# Single replacements in a minibinder against the TGA9 DOG1 domain

The target is the DOG1 domain of the Arabidopsis thaliana transcription factor TGA9.

Target sequence: AAIFDMEYGRWLEDDNRHMSEIRTGLQAHLSDNDLRLIVDGYIAHFDEIFRLKAVAAKADVFHLIIGTWMSPAERCFIWMAGFRPSDLIKILVSQMDLLTEQQLMGIYSLQHSSQQAEEALSQGLEQLQQSLIDTLAASPVIDGMQQMAVALGKISNLEGFIRQADNLRQQTVHQLRRILTVRQAARCFLVIGEYYGRLRALSSLWLSR

Starting binder sequence: SAEELENFIVRFFSRLFRYIKYPFGRSERAKRAFIRFLRRFIRLAENSGGDNGRLIRRLRRIYRRARRELFQ

Backbone model:
């Protein structure tokens, strides 16, 4: 838990540096080739959080699910230990301009398939959570160590659902990169970063009041 | 080792308590299930006849905290 929170803090610092690099590159009207390097670097940075979460899930999946490593405002929108991909796409569609009809069709298709995957994962997680509770509530006919072993198996399955949700997040980011031009992708990642930055700033205002 | 098993068991119940408290927040069934399971496990450790004194004390601390925090 403490190790992940420290690594996440460093990841956020790196995220700020990447956002600055994207913002500066767009303002400087860098070529598509120069922007591609910056955008590809951001995607690698984004992929790193999913690696950190995979390690953390093995150590303590409950810490990831509870979400205390996120600001209070971000926790209001938490879905399976992170952002909901279809919500992210909705934000982008509302703020991006100069998208072709083909690009919009691709993004709407991605949103639709993401929503279907999200619903399946949510239903599966809900069923697993109820199954875990049933194990805890079971009559003491069997010994407590066996009951604990069954519960641990179900906790392992929770890790799998969280990993699948992160895979969906990762696929969403990579598919957006494929649909968009490099310049559009740079703008896309700025919109995302600024949105979550505003949520974190809002949390600071709540605590100060 | 015995110490490693003790720490593993205590960690399991501590983490599960946090999960029940936060994501399930208002689920009375989940809270009761956790409390009953923890209580049952403590009784098994008490009745095992081994040297479980420190494990039992640590689990009882979690139990008292959970009784206090999950239901008030």
């Amino acid at each position: 838990a403490a190790i992940f929170d420290m690594e996440y803090g460093r990841w956020l610092e790196d995220d700020n540096r990447h956002m600055s690099e994207i913002r500066t590159g767009l303002q400087a009207h860098l070529s598509d080739n120069d922007l591609r390097l910056i955008v590809d670097g951001y995607i690698a940075h984004f992929d790193e959080i999913f690696r950190l979460k995979a390690v953390a899930a093995k150590a303590d999946v409950f810490h990831l699910i509870i979400g205390t490593w996120m600001s209070p405002a971000e926790r209001c929108f938490i879905w399976m230990a992170g952002f909901r991909p279809s919500d992210l796409i909705k934000i982008l569609v509302s703020q991006m301009d100069l998208l072709t009809e083909q690009q919009l069709m691709g993004i709407y298709s991605l949103q639709h398939s993401s929503q279907q995957a999200e619903e399946a994962l949510s239903q599966g997680l809900e069923q697993l959570q109820q199954s875990l509770i049933d194990t805890l509530a079971a009559s003491p006919v069997i010994d407590g160590m066996q009951q604990m072993a069954v519960a641990l198996g179900k906790i392992s399955n929770l890790e799998g659902f969280i990993r699948q949700a992160d895979n969906l997040r990762q696929q969403t980011v990579h598919q957006l990169r494929r649909i968009l031009t490099v310049r559009q992708a740079a703008r896309c990642f700025l919109v995302i970063g600024e949105y979550y930055g505003r949520l974190r700033a809002l949390s600071s205002l709540w605590l100060s009041r | 080792s015995a110490e490693e098993l003790e720490n593993f068991i205590v960690r399991f119940f501590s983490r599960l308590f946090r999960y029940i408290k936060y994501p399930f927040g208002r689920s009375e069934r989940a809270k009761r299930a956790f409390i009953r399971f923890l209580r049952r496990f403590i009784r098994l450790a008490e009745n095992s006849g081994g040297d479980n004194g420190r494990l039992i004390r640590r689990l009882r601390r979690i139990y008292r905290r959970a009784r206090r925090e999950l239901f008030q």

All structures and binding outcomes here are computed predictions, and none comes from a measurement.

(1) The first candidate carries Arg29→Asn in binder helix 2, where the arginine lies against target Ile133 and forms a salt bridge with Asp134. Following this replacement, the binder is predicted to bind more weakly, and the starting design remains the incumbent. Asn29 only grazes Ile133, and the salt bridge is gone. A short, neutral amide probably lacks both the reach and the charge to pair with the aspartate.

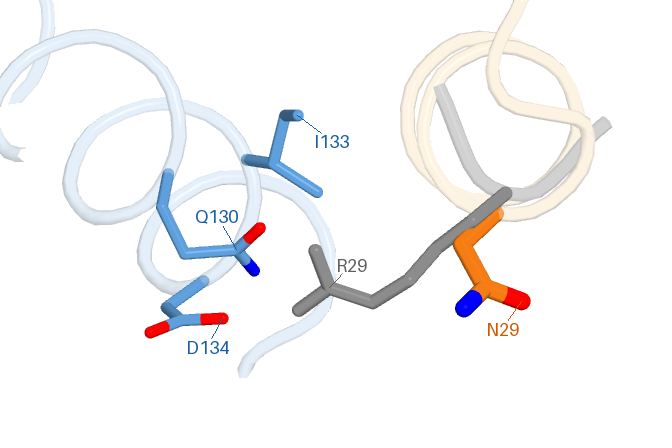
Binder Arg29→Asn, with the old side chain in gray, the new one in orange, and target Gln130, Ile133 and Asp134 in blue. The close-ups each come from a single predicted structure, whose polar contacts are dashed; a bond that most other predictions lack is treated as absent in the text.

(2) Ala33→Tyr alters a helix 2 residue whose methyl group rests on target Leu136 and Ala137. Once it is made, the modelled interaction is severely undermined. The tyrosine cannot be placed reliably, so its contacts are unknown. The helices likely approach too closely here to admit much more than alanine.

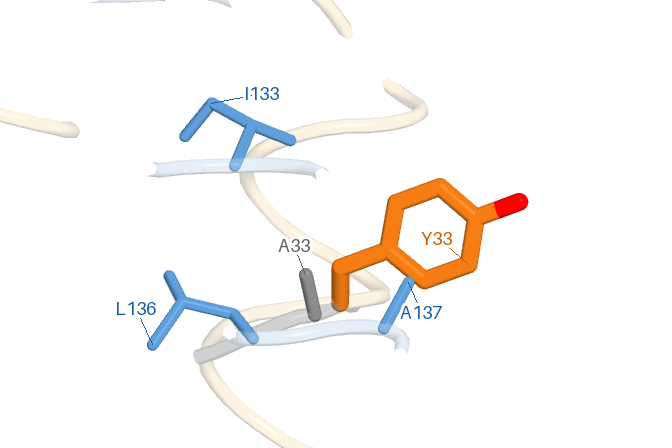
Binder Ala33→Tyr beside target Ile133, Leu136 and Ala137.

(3) Phe12→Leu replaces a helix 1 ring that sits among target Met148, Ala151, Leu152 and Ile155. For the modelled complex, this is a strongly affinity-reducing change. Leu12 retains only Met148 and Leu152, while binder Ile9, Leu16 and Phe41 lose contact with target Met148, Leu136 and Gly144, respectively. Leucine is hydrophobic but apparently too small to fill this patch, which may unsettle the surrounding packing.

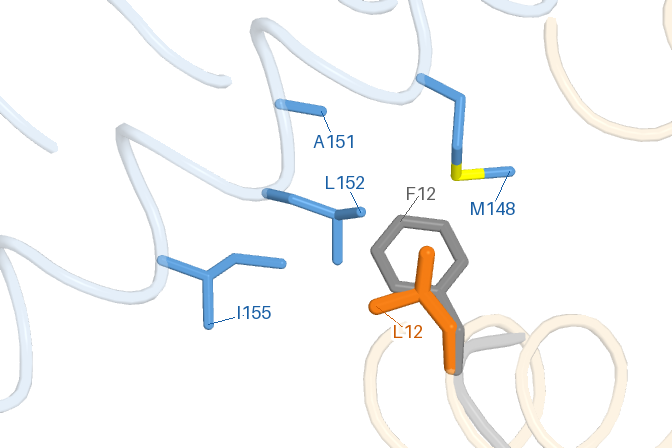
Binder Phe12→Leu with target Met148, Ala151, Leu152 and Ile155.

(4) Leu44→Asp changes a helix 2 residue in marginal contact with target Asp143 and Gly144. The replacement seems to help predicted binding, and this candidate becomes the incumbent. Asp44 only brushes Gly144, and binder Tyr19 loses its packing against target Gln129, so the contacts do not explain the gain. A polar side chain may suit this edge of the interface better than a leucine with little to bury itself against.

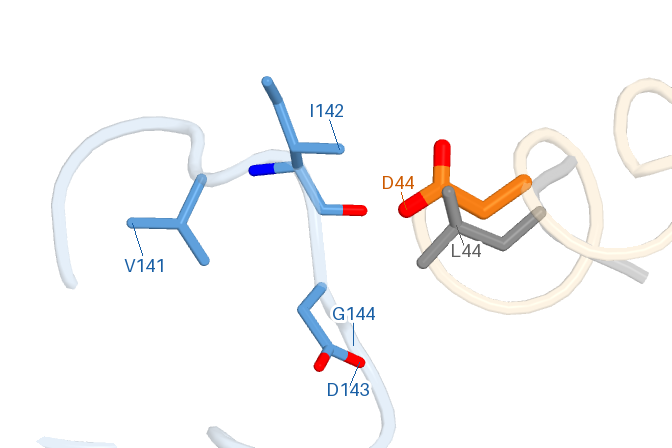
Binder Leu44→Asp near target Val141, Ile142, Asp143 and Gly144.

(5) Asp44→Gln exchanges the new aspartate, which skims target Gly144, for a longer, neutral residue. Following the replacement, the binder is expected to bind about as strongly as before, and Asp44 stays. Gln44 hydrogen-bonds to the Gly144 backbone, while a salt bridge that the incumbent makes between binder Arg18 and target Asp60 disappears. The tie suggests that polarity matters more than negative charge at position 44.

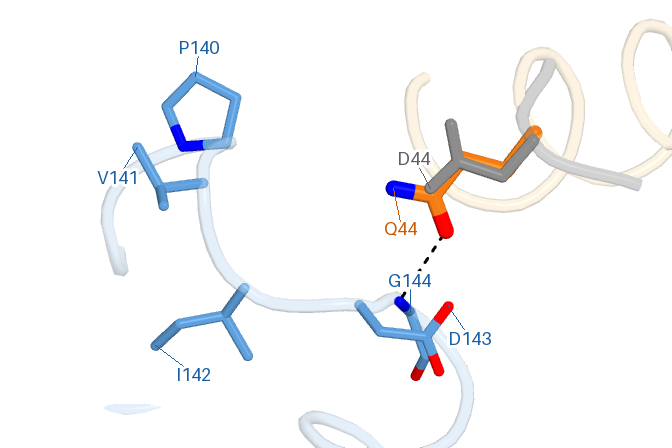
Binder Asp44→Gln alongside target residues Pro140 to Gly144.

(6) Arg15→Gln replaces a helix 1 arginine that hydrogen-bonds to the backbone of target Ala59, contacts Asp60 and Phe62, and forms a salt bridge with Asp60. Once it is made, the predicted interaction is preserved at about the incumbent's level, and Arg15 is kept. Gln15 still lies against Asp60 and Phe62 but makes neither polar bond. Those bonds may add little net stability, as is common where water competes for the same groups.

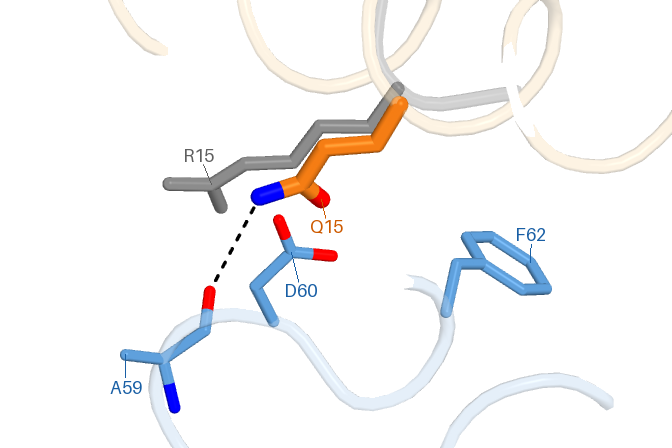
Binder Arg15→Gln with target Ala59, Asp60 and Phe62.

(7) Phe13→Gln affects a helix 1 residue with no persistent contact to the target. In the complex, the variant is computed to reduce affinity. Gln13 does not engage the target either. Binder Phe12 loses target Ala151, while binder Ile9 gains target Met145 and binder Asp44 gains a hydrogen bond to the target's Gly144 backbone. These mixed shifts offer no clear explanation, though the ring may support the binder's fold or help position its neighbor.

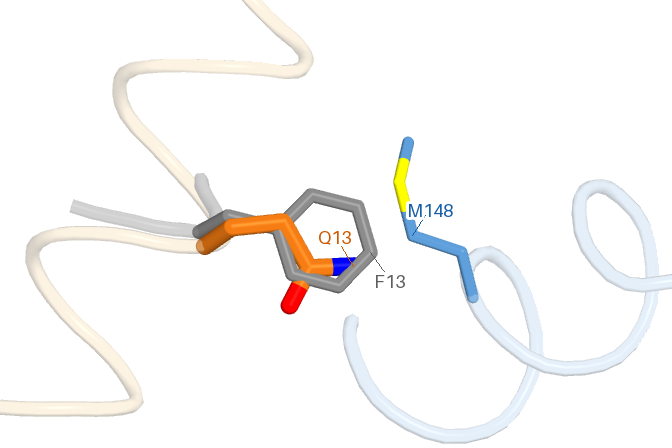
Binder Phe13→Gln, shown with target Met148.

(8) Ala33→Asp puts a carboxylate where the binder's alanine meets target Leu136 and Ala137. This appears to hurt predicted binding badly. No dependable placement emerges for the aspartate. Because tyrosine fares similarly, lack of room is the simplest inference, and burying a charge against nonpolar residues would add to the cost.

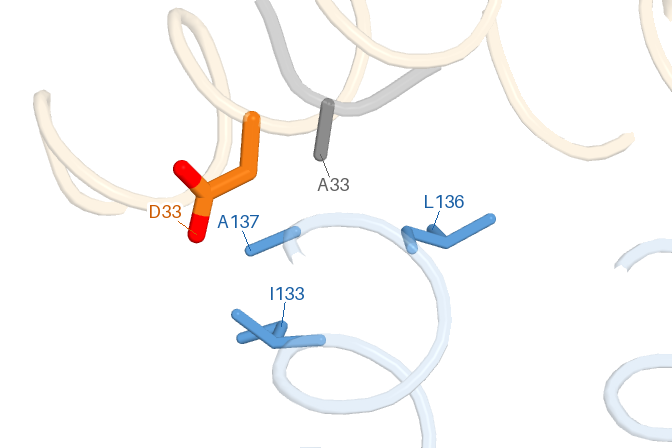
Binder Ala33→Asp beside target Ile133, Leu136 and Ala137.

(9) Arg29→Leu substitutes a hydrophobic residue for the arginine that contacts target Ile133 and pairs with Asp134. Following this replacement, the binder is predicted to hold the target more weakly. Leu29 makes no lasting contact, even with Ile133. Both asparagine and leucine fall short here, which points to a need for arginine's length and positive charge.

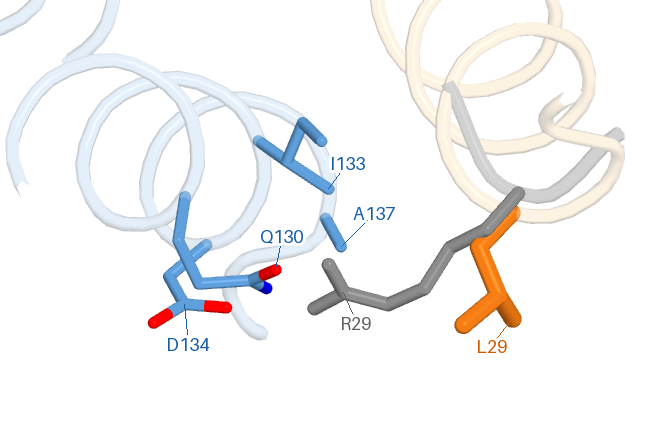
Binder Arg29→Leu with target Gln130, Ile133, Asp134 and Ala137.

(10) Pro23→Val changes the end of binder helix 1, where the proline rests against target Ile66. Once it is made, the computed interaction is strengthened, and the candidate, which also carries Asp44, becomes the incumbent. Val23 makes only glancing contact with target Ile65, Ile66 and Gln129. Binder Arg18 loses its salt bridge to target Asp60, and binder Arg29 its packing against target Ile133. The contacts do not account for the gain, which may instead come from freeing the helix end of proline's backbone constraints.

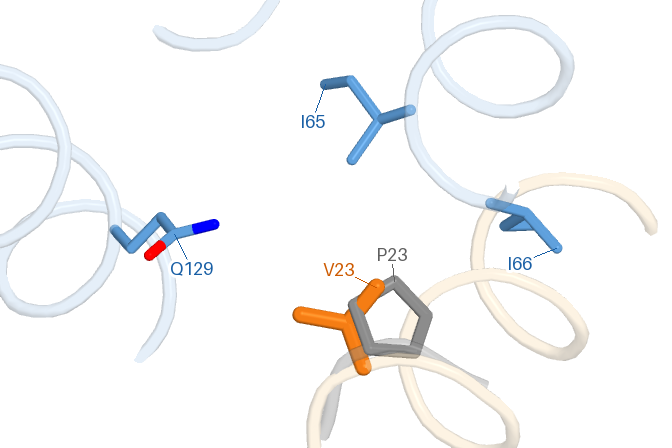
Binder Pro23→Val near target Ile65, Ile66 and Gln129.

(11) Phe41→Asp replaces a helix 2 ring that covers target Gly144, Met145 and Met148. For the bound pair, this is predicted to be an affinity-reducing change. Asp41 scarcely reaches Met148, and a new contact between binder Phe13 and that methionine does not compensate. A small, charged side chain is presumably a poor partner for this methionine-rich surface.

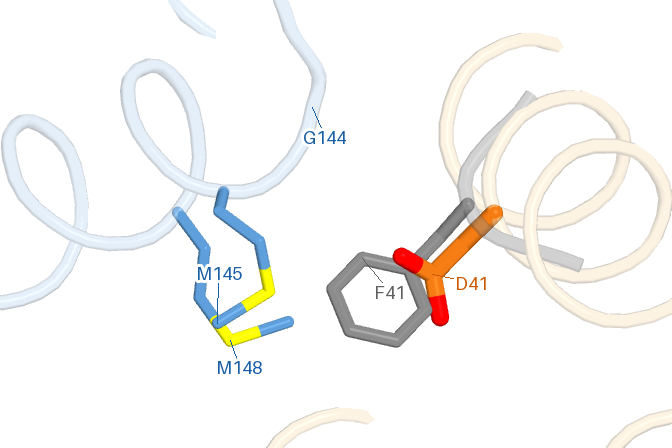
Binder Phe41→Asp with target Gly144, Met145 and Met148.

(12) Arg18→Asn shortens a helix 1 side chain that leans on target Ile66. The replacement seems binding-neutral in the prediction, and the incumbent stands. Asn18 keeps only a faint contact with Ile66, suggesting that the arginine's packing there contributes little.

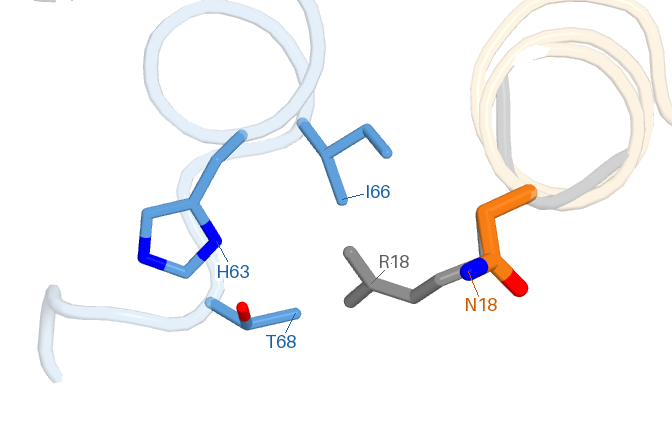
Binder Arg18→Asn near target His63, Ile66 and Thr68.

(13) Arg15→Tyr replaces the arginine that, in the current incumbent, hydrogen-bonds to the backbone of target Ala59 and lies along Asp60 in a salt bridge. Following the replacement, the binder is expected to bind far more weakly. Tyr15 contacts target Asp60 and Phe62 without the polar bonds, and binder Leu16 loses its contact with Phe62. Glutamine gives up the same bonds at no evident cost, so the likelier cause is the rigid ring disturbing the packing around Phe62.

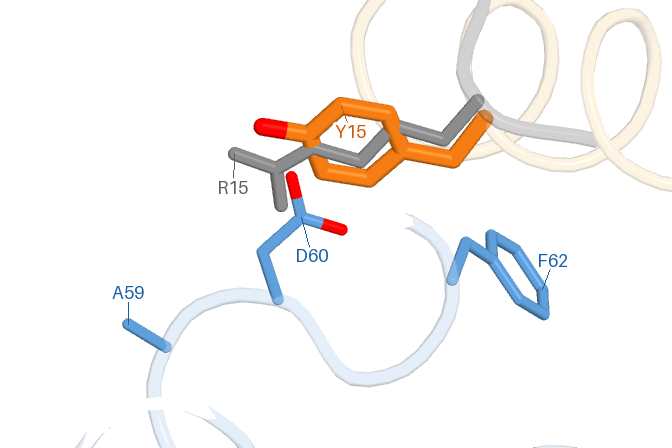
Binder Arg15→Tyr with target Ala59, Asp60 and Phe62.

(14) Tyr19→Phe removes the hydroxyl from a helix 1 residue that contacts target Phe62, Ile65 and Leu132 and hydrogen-bonds to Gln129. Once it is made, the modelled interaction is essentially preserved, and Tyr19 is retained. Phe19 sits against Phe62, Gln129 and Leu132, without the hydrogen bond or the Ile65 contact. The aromatic ring appears to supply most of this position's value.

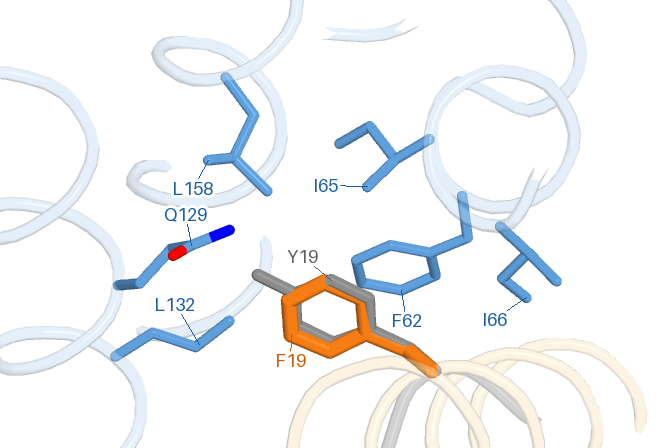
Binder Tyr19→Phe among target Phe62, Ile65, Ile66, Gln129, Leu132 and Leu158.

(15) Leu16→Ala trims a helix 1 side chain that spans target Phe62 and Leu136. In the computed complex, this variant lowers affinity sharply. Ala16 hardly reaches Phe62, and binder Tyr19 loses target Leu132. Binder Phe13 gains contact with target Met148, and binder Arg18 a hydrogen bond to target Thr68, but these apparently cannot offset a gap in the hydrophobic center of the interface.

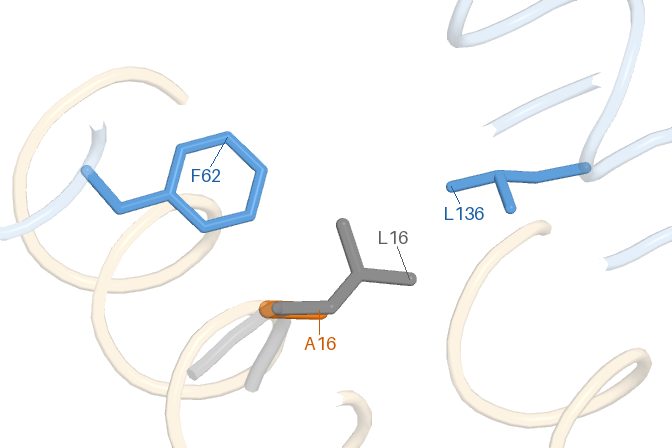
Binder Leu16→Ala with target Phe62 and Leu136.

(16) Val23→Lys places a long, charged residue where valine lightly touches target Ile65, Ile66 and Gln129. It seems neutral for predicted binding, so Val23 stays. Lys23 settles against Ile65, and binder Tyr19 regains packing with target Gln129. That such different side chains perform alike supports the inference that the benefit at position 23 comes from removing proline.

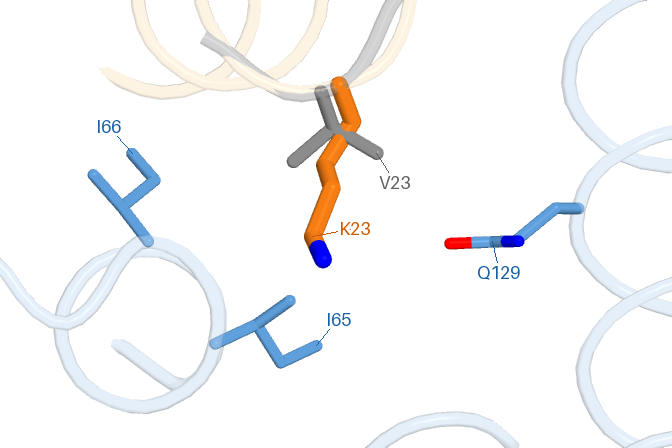
Binder Val23→Lys near target Ile65, Ile66 and Gln129.

The best design overall is candidate 10, which combines Leu44→Asp and Pro23→Val. It is predicted to bind far better than the starting design. Its interface is modelled with confidence and includes a hydrogen bond from binder Asp44 to the backbone of target Gly144.

Final binder sequence: SAEELENFIVRFFSRLFRYIKYVFGRSERAKRAFIRFLRRFIRDAENSGGDNGRLIRRLRRIYRRARRELFQ

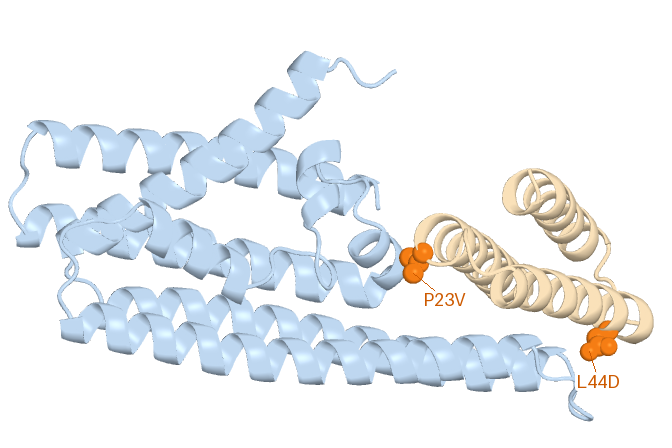
The whole final complex, with the target in pale blue, the binder in pale orange, and the replaced side chains Val23 and Asp44 as orange spheres.

The predictions favor a binder that covers this target's hydrophobic surface with large nonpolar side chains. Binder Phe12 fills the target patch from Met148 to Ile155, Leu16 bridges target Phe62 and Leu136, and Phe41 covers target Met145 and Met148. Either tyrosine or phenylalanine serves at binder position 19. Binder Phe8, Ile9, Tyr22, Phe24, Ala30 and Phe37 extend the contact surface, although their contributions are untested. The models also favor a very small residue at binder position 33, arginine at 29 opposite target Asp134, a polar residue at 44, and valine or lysine over proline at 23. Binder positions 15 and 18 tolerate glutamine and asparagine, respectively. The predictions argue against shrinking binder residues 12 or 16, making 13 or 41 polar, placing a bulky ring at 15, and adding bulk or charge at 33.